# Computed binder variants against an archaeal TRASH domain-containing protein

The target is a TRASH domain-containing protein from Archaea, and the binder is an 85-residue minibinder. Structures and outcomes alike are computed by a structural model; they are likely but unverified, and none has been measured.

Target sequence: MKRNYDGCALCDATWGDYWREVEGERMFFCCSICADAFENMVKRVKKETGWGKIDSISIEGNYSRGRDCVATNGKEKVEFFFRHEDGIITEFRVKNQGTKPVP

Starting binder sequence: GNSIREEMRGLIAIAEEEMREAFKEMRRQGKPQDSRRMRRLLERKHILYDELEDIPEEYEGRPEEVEEFREKFEELMRVIRRMVQ

Predicted structure:
Amino acid sequence: MKRNYDGCALCDATWGDYWREVEGERMFFCCSICADAFENMVKRVKKETGWGKIDSISIEGNYSRGRDCVATNGKEKVEFFFRHEDGIITEFRVKNQGTKPVP
Amino acid sequence: GNSIREEMRGLIAIAEEEMREAFKEMRRQGKPQDSRRMRRLLERKHILYDELEDIPEEYEGRPEEVEEFREKFEELMRVIRRMVQ
């Protein structure tokens, strides 16, 4: 699963020293809260979409406002929003799902 | 004046370094880095960081606003330092 960050896979922070395997890939997180949230988000995306894997996720927003995200599996994409408290998903909404648009 | 984000930039950099060192020290001591107490502190840190991130970069903060953020940050770091002592 691809992320274009030098830091934490969820929040971009560069402090901390927490690593976790997510979907078979070793990923850096600033803390266990972000790691828990990310794992639970990935599990929820797979549950909601039926996908076997996720190729990439783009994440916007922050902890307080929630995260606006786009995930892809190479053929399809899903746009979704989620919030968490202490890594536990408290809100998850699929905003859009379909085949990746081609201009 | 300077924006709140500019005034806080130095403190943010120091806090990130101190968090790194605190995690190293906790690991050396065999203390869990994900205890309930630590996770609550980290959640408060995330909220405070979000407040700063959401301020427009060009916004000039009043001295009182800057000092309020500074005090919140210093209190958080003081608690974290005590946890590793």
């Amino acid at each position: 699963m691809k992320r274009n960050y030098d830091g934490c896979a969820l929040c971009d922070a560069t402090w901390g020293d927490y690593w976790r395997e997510v979907e078979g890939e070793r990923m850096f997180f600033c803390c266990s809260i972000c790691a828990d949230a990310f794992e639970n988000m990935v599990k929820r995306v797979k549950k909601e979409t039926g996908w076997g894997k996720i190729d990439s996720i783009s994440i916007e927003g922050n902890y307080s406002r929630g995260r606006d995200c786009v995930a892809t599996n190479g053929k399809e994409k899903v746009e979704f929003f989620f919030r968490h408290e202490d890594g536990i998903i408290t809100e998850f909404r699929v905003k859009n799902q379909g085949t990746k648009p081609v201009p | 004046g300077n924006s709140i984000r500019e005034e806080m930039r130095g403190l943010i950099a120091i806090a990130e370094e101190e968090m790194r060192e605190a995690f190293k020290e906790m690991r050396r001591q065999g203390k869990p880095q994900d205890s309930r107490r630590m996770r609550r502190l980290l959640e408060r840190k995330h909220i405070l960081y979000d407040e700063l991130e959401d301020i427009p970069e060009e916004y000039e903060g009043r001295p009182e606003e800057v000092e309020e953020f500074r005090e919140k940050f210093e209190e958080l770091m003081r608690v974290i330092r005590r946890m590793v002592q």

## The site and the starting interface

Two binder helices cover the modelled site. Helix 1 lays Glu16, Met19, Arg20 and Phe23 against the target's Trp15, an exposed aromatic residue in a loop, while Arg27 forms a salt bridge with target Asp17. Helix 2 adds Leu42 and Lys45 at the same tryptophan. Further along the site, binder Arg39 reaches target Ser32, Ile33, Asp36 and Asp86, and binder Glu43, His46 and Ile47 meet target Tyr63. Binder Asp50 and Asp54 face the target loop from Asn62 to Arg65.

Each design below is compared with the running best, which begins as the starting binder.

## Asp50→Gln

Asp50 sits in helix 2 beside target Asn62, Tyr63 and Ser64. Its side chain hydrogen-bonds to the backbone of Tyr63 and Ser64 and to the Ser64 side chain. With Asp50→Gln introduced, the predicted affinity of the binder for the target falls by a large margin, so Asp50 stays. The model finds no reliable placement for Gln50. Glutamine is longer than aspartate and uncharged, which probably costs the compact set of hydrogen bonds.

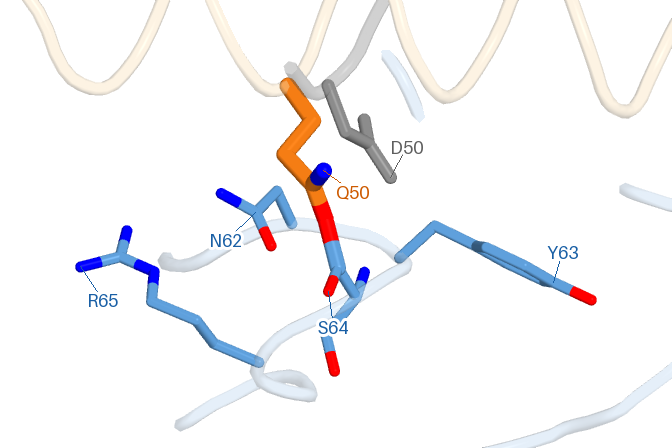
Close-up of Asp50→Gln with target Asn62, Tyr63, Ser64 and Arg65; the old side chain is gray, the new one orange and the target's residues blue. Here and below, any dashes link polar atoms that lie close in one sampled model; the description keeps to bonds found in a majority of the models.

## Phe23→Leu

Phe23, in helix 1, rests against target Trp15 and Gly16. Against the target, the Phe23→Leu form is predicted to perform worse than the running best, and Phe23 is kept. Leu23 still touches Trp15 but no longer reaches Gly16. The likely reason is the loss of an aromatic ring, since leucine is smaller and offers Trp15 less surface.

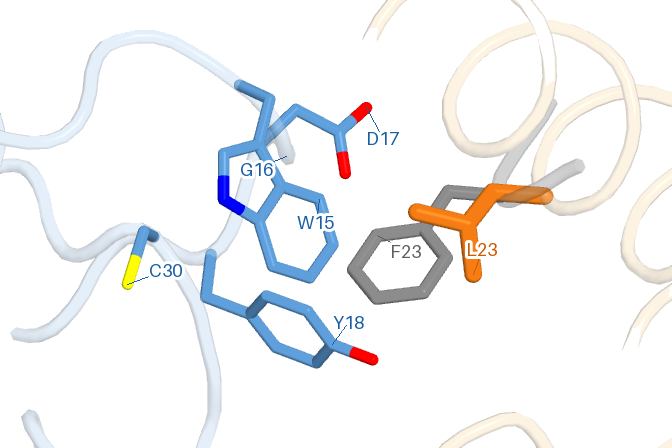
Close-up of Phe23→Leu with target Trp15, Gly16, Asp17, Tyr18 and Cys30.

## Leu52→Ala

Leu52 lies in helix 2 and has no steady contact with the target. Benchmarked against the running best, the Leu52→Ala variant ranks higher for predicted binding, and Ala52 is carried forward. Ala52 does not touch the target either. The one new contact is nearby, where binder Glu53 now hydrogen-bonds to target Asn62. Whether that bond accounts for the gain is unclear, because the contacts alone do not settle it.

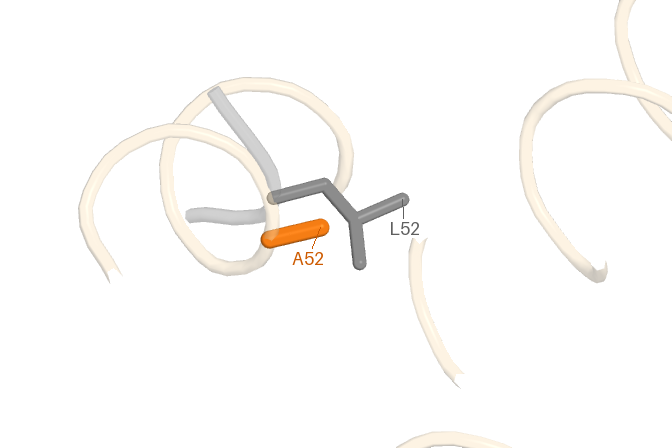
Close-up of Leu52→Ala, where no target residue is close enough to be drawn.

## Glu43→Pro/Lys45→Met/Asp54→Ser

All three swaps fall in helix 2. Glu43 contacts target Tyr63, with a hydrogen bond to it and another to the backbone of Asp86. Lys45 lies against Trp15, and Asp54 pairs a hydrogen bond to Asn62 with a salt bridge to Arg65. For the binder in complex with the target, the triple variant is predicted to be an affinity-reducing change, and none of it is kept.

Pro43 meets Ile33 instead of Tyr63, Met45 stays on Trp15, and Ser54 has no steady contact. Binder Arg39 also loses its packing against Ser32, and Glu53 its bond to Asn62. The loss of two acidic side chains probably matters, but the three swaps cannot be separated.

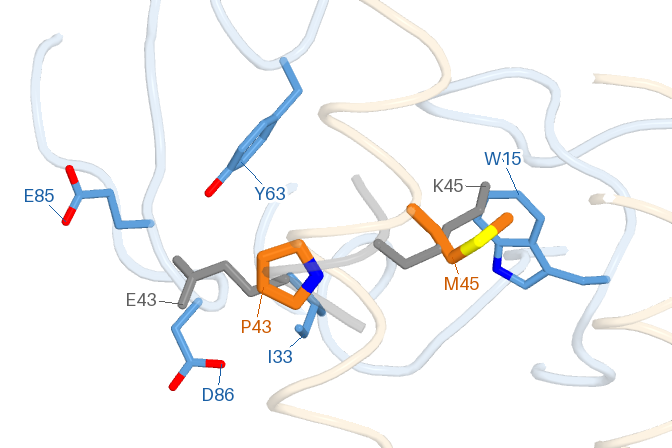
Close-up of Glu43→Pro and Lys45→Met with target Trp15, Ile33, Tyr63, Glu85 and Asp86.

## Lys45→Phe

The running best still has Lys45, whose side chain lies against target Trp15. In this binder, Lys45→Phe is predicted to boost binding, and Phe45 joins Ala52 in the running best. The contact partner is unchanged: Phe45 also sits on Trp15. A plausible reason is that an aromatic, uncharged side chain suits the tryptophan surface better than a charged, flexible one.

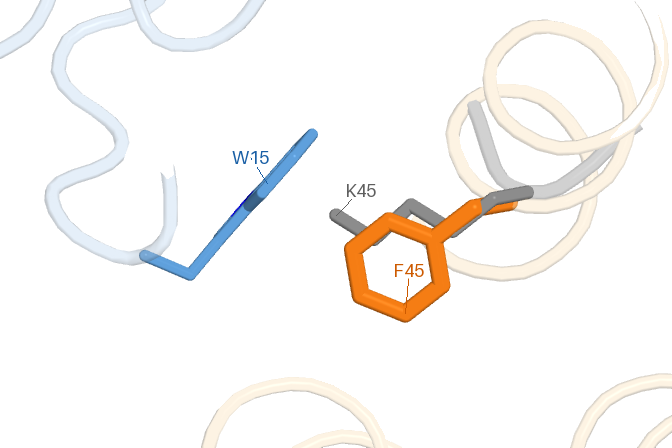
Close-up of Lys45→Phe with target Trp15.

## Ile14→Glu/Tyr49→Arg/Glu58→Asn

Ile14 is in helix 1, Tyr49 in helix 2 and Glu58 in a loop, and none of them has a steady contact with the target. Entry Ile14→Glu/Tyr49→Arg/Glu58→Asn — predicted effect: favorable for binding. All three swaps are carried forward.

Only position 49 gains target contacts. Arg49 hydrogen-bonds to the backbone of Cys11 and touches Ala13 and Trp15. Elsewhere, binder Asp34 now meets Tyr18 and His46 meets Trp15, while Leu42 lets go of Cys31. Arg49's long, polar side chain may explain part of the gain, though the swaps were not tested apart.

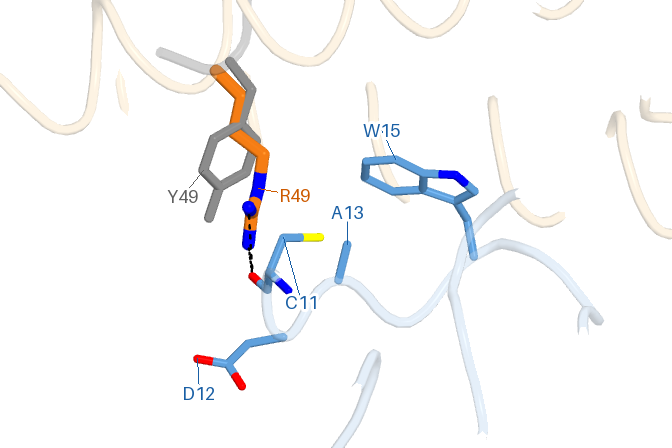
Close-up of Tyr49→Arg with target Cys11, Asp12, Ala13 and Trp15.

## Gln29→Arg

Gln29 is in helix 1, without a steady target contact. With Gln29→Arg introduced, the predicted affinity of the binder for the target holds about steady, and Gln29 remains. Arg29 finds no steady partner either, so the added positive charge has no visible role at the interface.

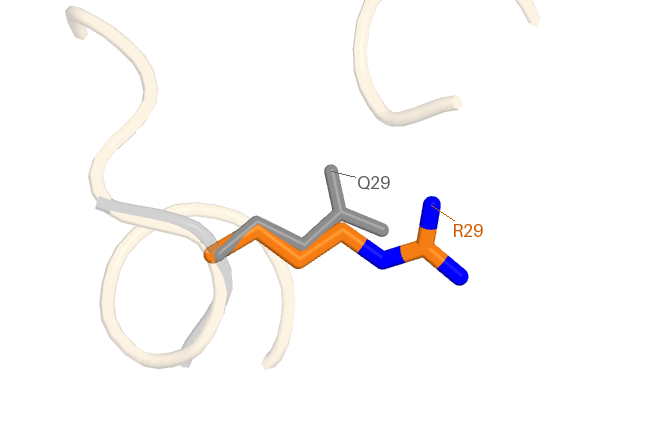
Close-up of Gln29→Arg, where no target residue is close enough to be drawn.

## Arg27→Asn

Arg27, in helix 1, contacts target Asp17 and forms a salt bridge with it. Against the target, the Arg27→Asn form is predicted to perform about on a par with the running best, and Arg27 stays. Asn27 is shorter and uncharged, and it only grazes Asp17. The salt bridge therefore seems to contribute little on balance.

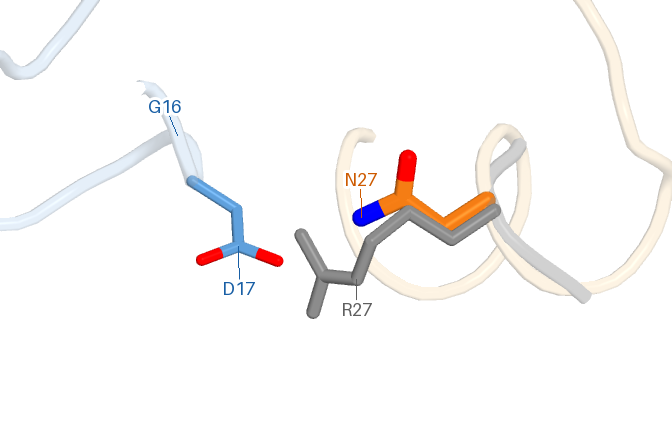
Close-up of Arg27→Asn with target Gly16 and Asp17.

## Asp50→Leu

Position 50 comes up again, still holding the aspartate that hydrogen-bonds to the backbone of Tyr63 and Ser64 and to the Ser64 side chain. Benchmarked against the running best, the Asp50→Leu variant ranks far lower for predicted binding, and Asp50 is retained. Leu50 still lies against Asn62 and Ser64, but every hydrogen bond is gone. Leucine's nonpolar side chain cannot replace them, which is the probable cause.

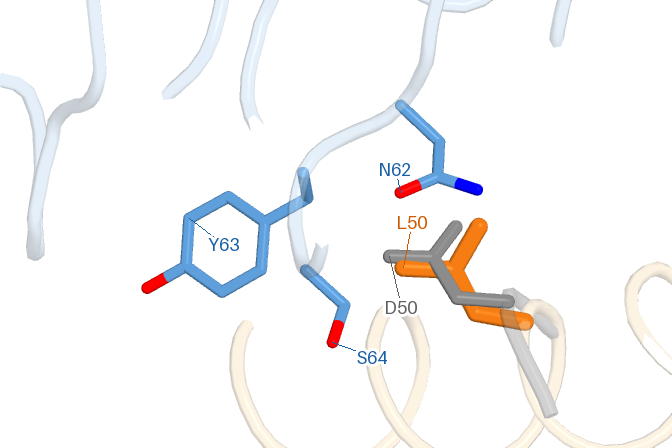
Close-up of Asp50→Leu with target Asn62, Tyr63 and Ser64.

## Phe45→Gln

Phe45, introduced earlier in helix 2, lies on target Trp15. For the binder in complex with the target, the Phe45→Gln variant is predicted to be an affinity-reducing change, and Phe45 is kept. Gln45 still touches Trp15, and binder Leu42 regains Cys31. As glutamine is polar and has no ring, it is probably a poorer match for the tryptophan.

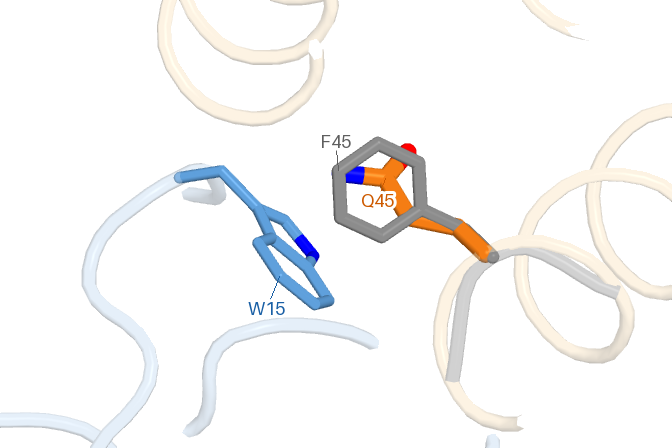
Close-up of Phe45→Gln with target Trp15.

## Glu57→Asp

Glu57 is in the loop after helix 2, with no steady target contact. In this binder, Glu57→Asp is predicted to leave binding about unaltered, and Glu57 stays. Asp57 is likewise free of the target. The swap keeps the negative charge and shortens the side chain slightly, so a small effect is unsurprising.

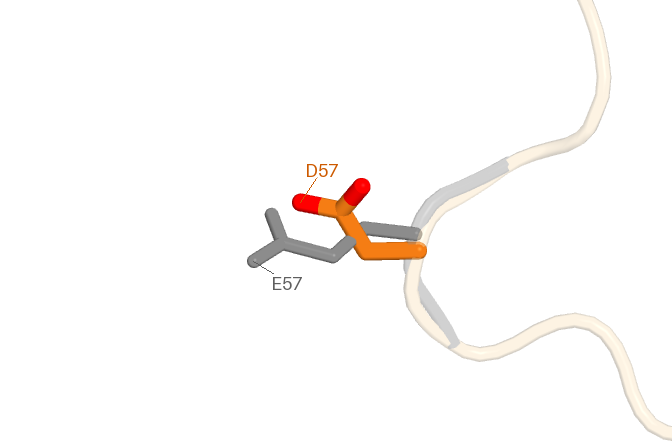
Close-up of Glu57→Asp, where no target residue is close enough to be drawn.

## Glu53→Gln

Glu53, near the end of helix 2, hydrogen-bonds to target Asn62. Entry Glu53→Gln — predicted effect: about neutral for binding. The running best keeps Glu53. Gln53, similar in size but uncharged, makes only marginal contact with Asn62, which suggests that this hydrogen bond carries little weight.

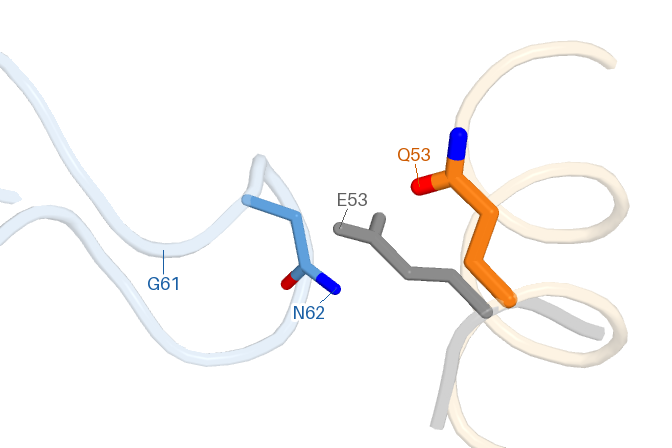
Close-up of Glu53→Gln with target Gly61 and Asn62.

## Arg20→Ile/Arg39→Lys/Asp54→Glu

Arg20, in helix 1, hydrogen-bonds to target Thr14 and covers Trp15. In helix 2, Arg39 bonds to Ser32 and the backbone of Asp86, forms salt bridges with Asp36 and Asp86, and touches Ile33. Asp54 holds Asn62 and Arg65. With the three swaps introduced together, the predicted affinity of the binder for the target falls by a large margin, and all three original residues stay.

Ile20 keeps Trp15 but loses Thr14. Lys39 keeps Ile33 and the Asp86 salt bridge but loses Ser32 and Asp36. Glu54 preserves both of its partners. The thinner network around position 39 is a likely contributor, though the design does not isolate it.

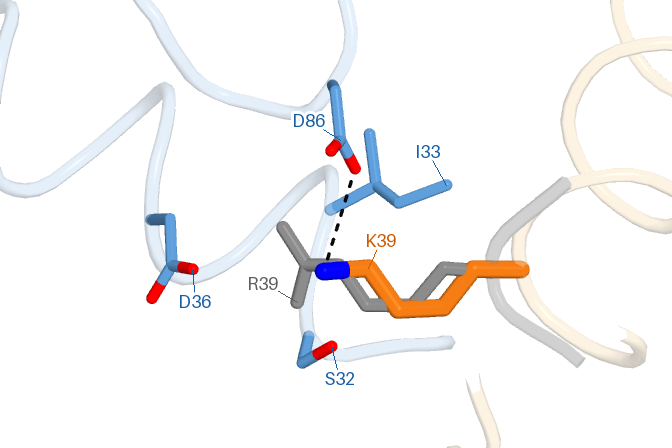
Close-up of Arg39→Lys with target Ser32, Ile33, Asp36 and Asp86.

## Ile47→Val

Ile47, in helix 2, makes a nonpolar contact with target Tyr63. Against the target, the Ile47→Val form is predicted to perform about on a par with the running best, and Ile47 remains. Val47 is slightly smaller but equally nonpolar, and it still meets Tyr63, which fits the small effect.

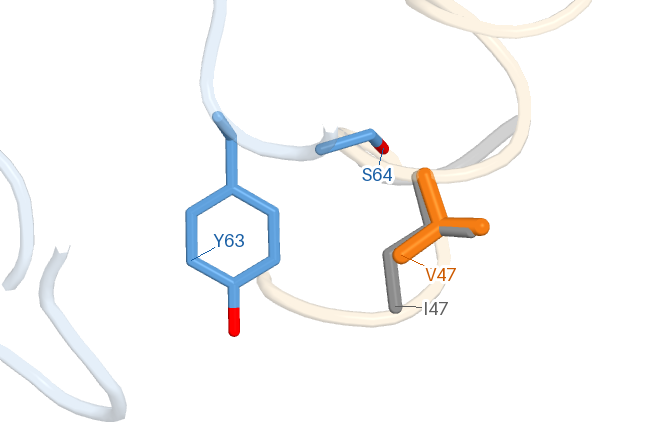
Close-up of Ile47→Val with target Tyr63 and Ser64.

## Glu16→Arg/Pro32→Ser/Arg37→Glu

Glu16, in helix 1, lies against target Trp15. Pro32, in the loop between the helices, and Arg37, in helix 2, have no steady target contact. Benchmarked against the running best, the triple variant ranks lower for predicted binding, and none of it is kept. Arg16 still covers Trp15, and binder Asp34 and Leu42 even gain contacts with Ser32 and Cys31. The contacts do not explain the loss, nor show which swap causes it.

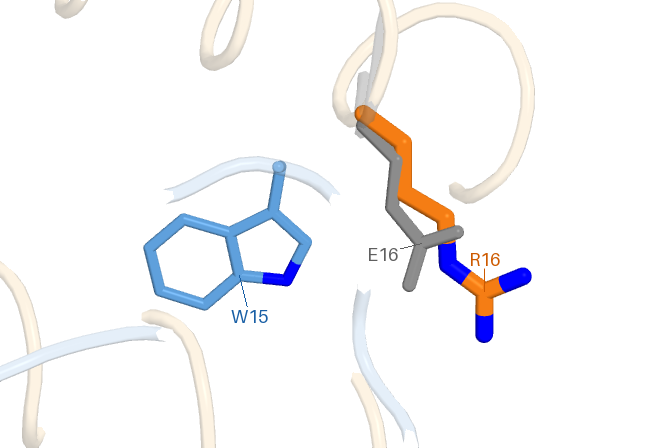
Close-up of Glu16→Arg with target Trp15.

## Gln33→Arg/Ile47→Thr/Glu53→Ala

Gln33, in the loop between the helices, touches target Tyr18. Ile47 meets Tyr63, and Glu53 hydrogen-bonds to Asn62. For the binder in complex with the target, the triple variant is predicted to be a roughly affinity-neutral change, and the running best stands.

Arg33 keeps Tyr18, adds a hydrogen bond to it from the binder's backbone, and forms a salt bridge with Asp17. Thr47 has only slight contact with Tyr63 and Ser64, Ala53 has none, and binder Asp34 loses Tyr18. Gains and losses may offset one another, but the combination cannot show that.

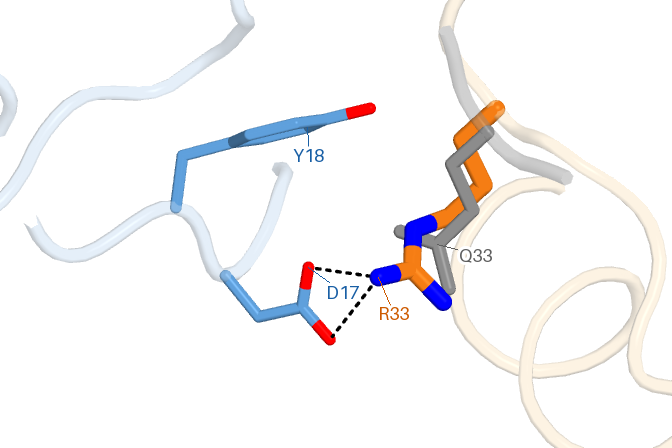
Close-up of Gln33→Arg with target Asp17 and Tyr18.

## The final design

The final design carries Leu52→Ala, Lys45→Phe and Ile14→Glu/Tyr49→Arg/Glu58→Asn. It is predicted to bind far better than the starting binder, through an interface modelled with confidence.

Final binder sequence: GNSIREEMRGLIAEAEEEMREAFKEMRRQGKPQDSRRMRRLLERFHILRDEAEDIPENYEGRPEEVEEFREKFEELMRVIRRMVQ

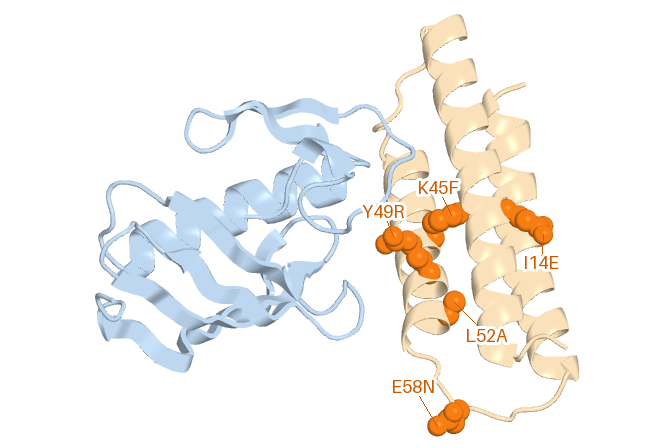
The whole final complex, with the target in pale blue, the binder in pale orange and the side chains that differ from the start as orange spheres.

## What this target wants from a binder

The predictions favor an aromatic cover over target Trp15. Phenylalanine does better than leucine at position 23, and better than lysine or glutamine at position 45. Merely touching the tryptophan is not enough, since the weaker side chains touch it too.

At position 50, facing the loop from Asn62 to Ser64, they favor a short, acidic side chain. Glutamine and leucine both cost a great deal there, so this aspartate is the clearest residue to preserve.

Arginine at position 39 looks worth keeping for its links to Ser32, Asp36 and Asp86, and so does glutamate at position 43 for Tyr63 and Asp86. Both lessons rest on combined swaps and remain tentative. Arginine at position 49, reaching Cys11, Ala13 and Trp15, is promising with the same reservation.

Other positions are more tolerant. Position 47 accepts valine, and the polar contacts of Arg27 with Asp17 and Glu53 with Asn62 can weaken with little predicted cost. Leu52→Ala shows that a residue away from the target can matter as well. What the predictions advise against is giving up the aromatic rings on Trp15 or the acidic group at position 50.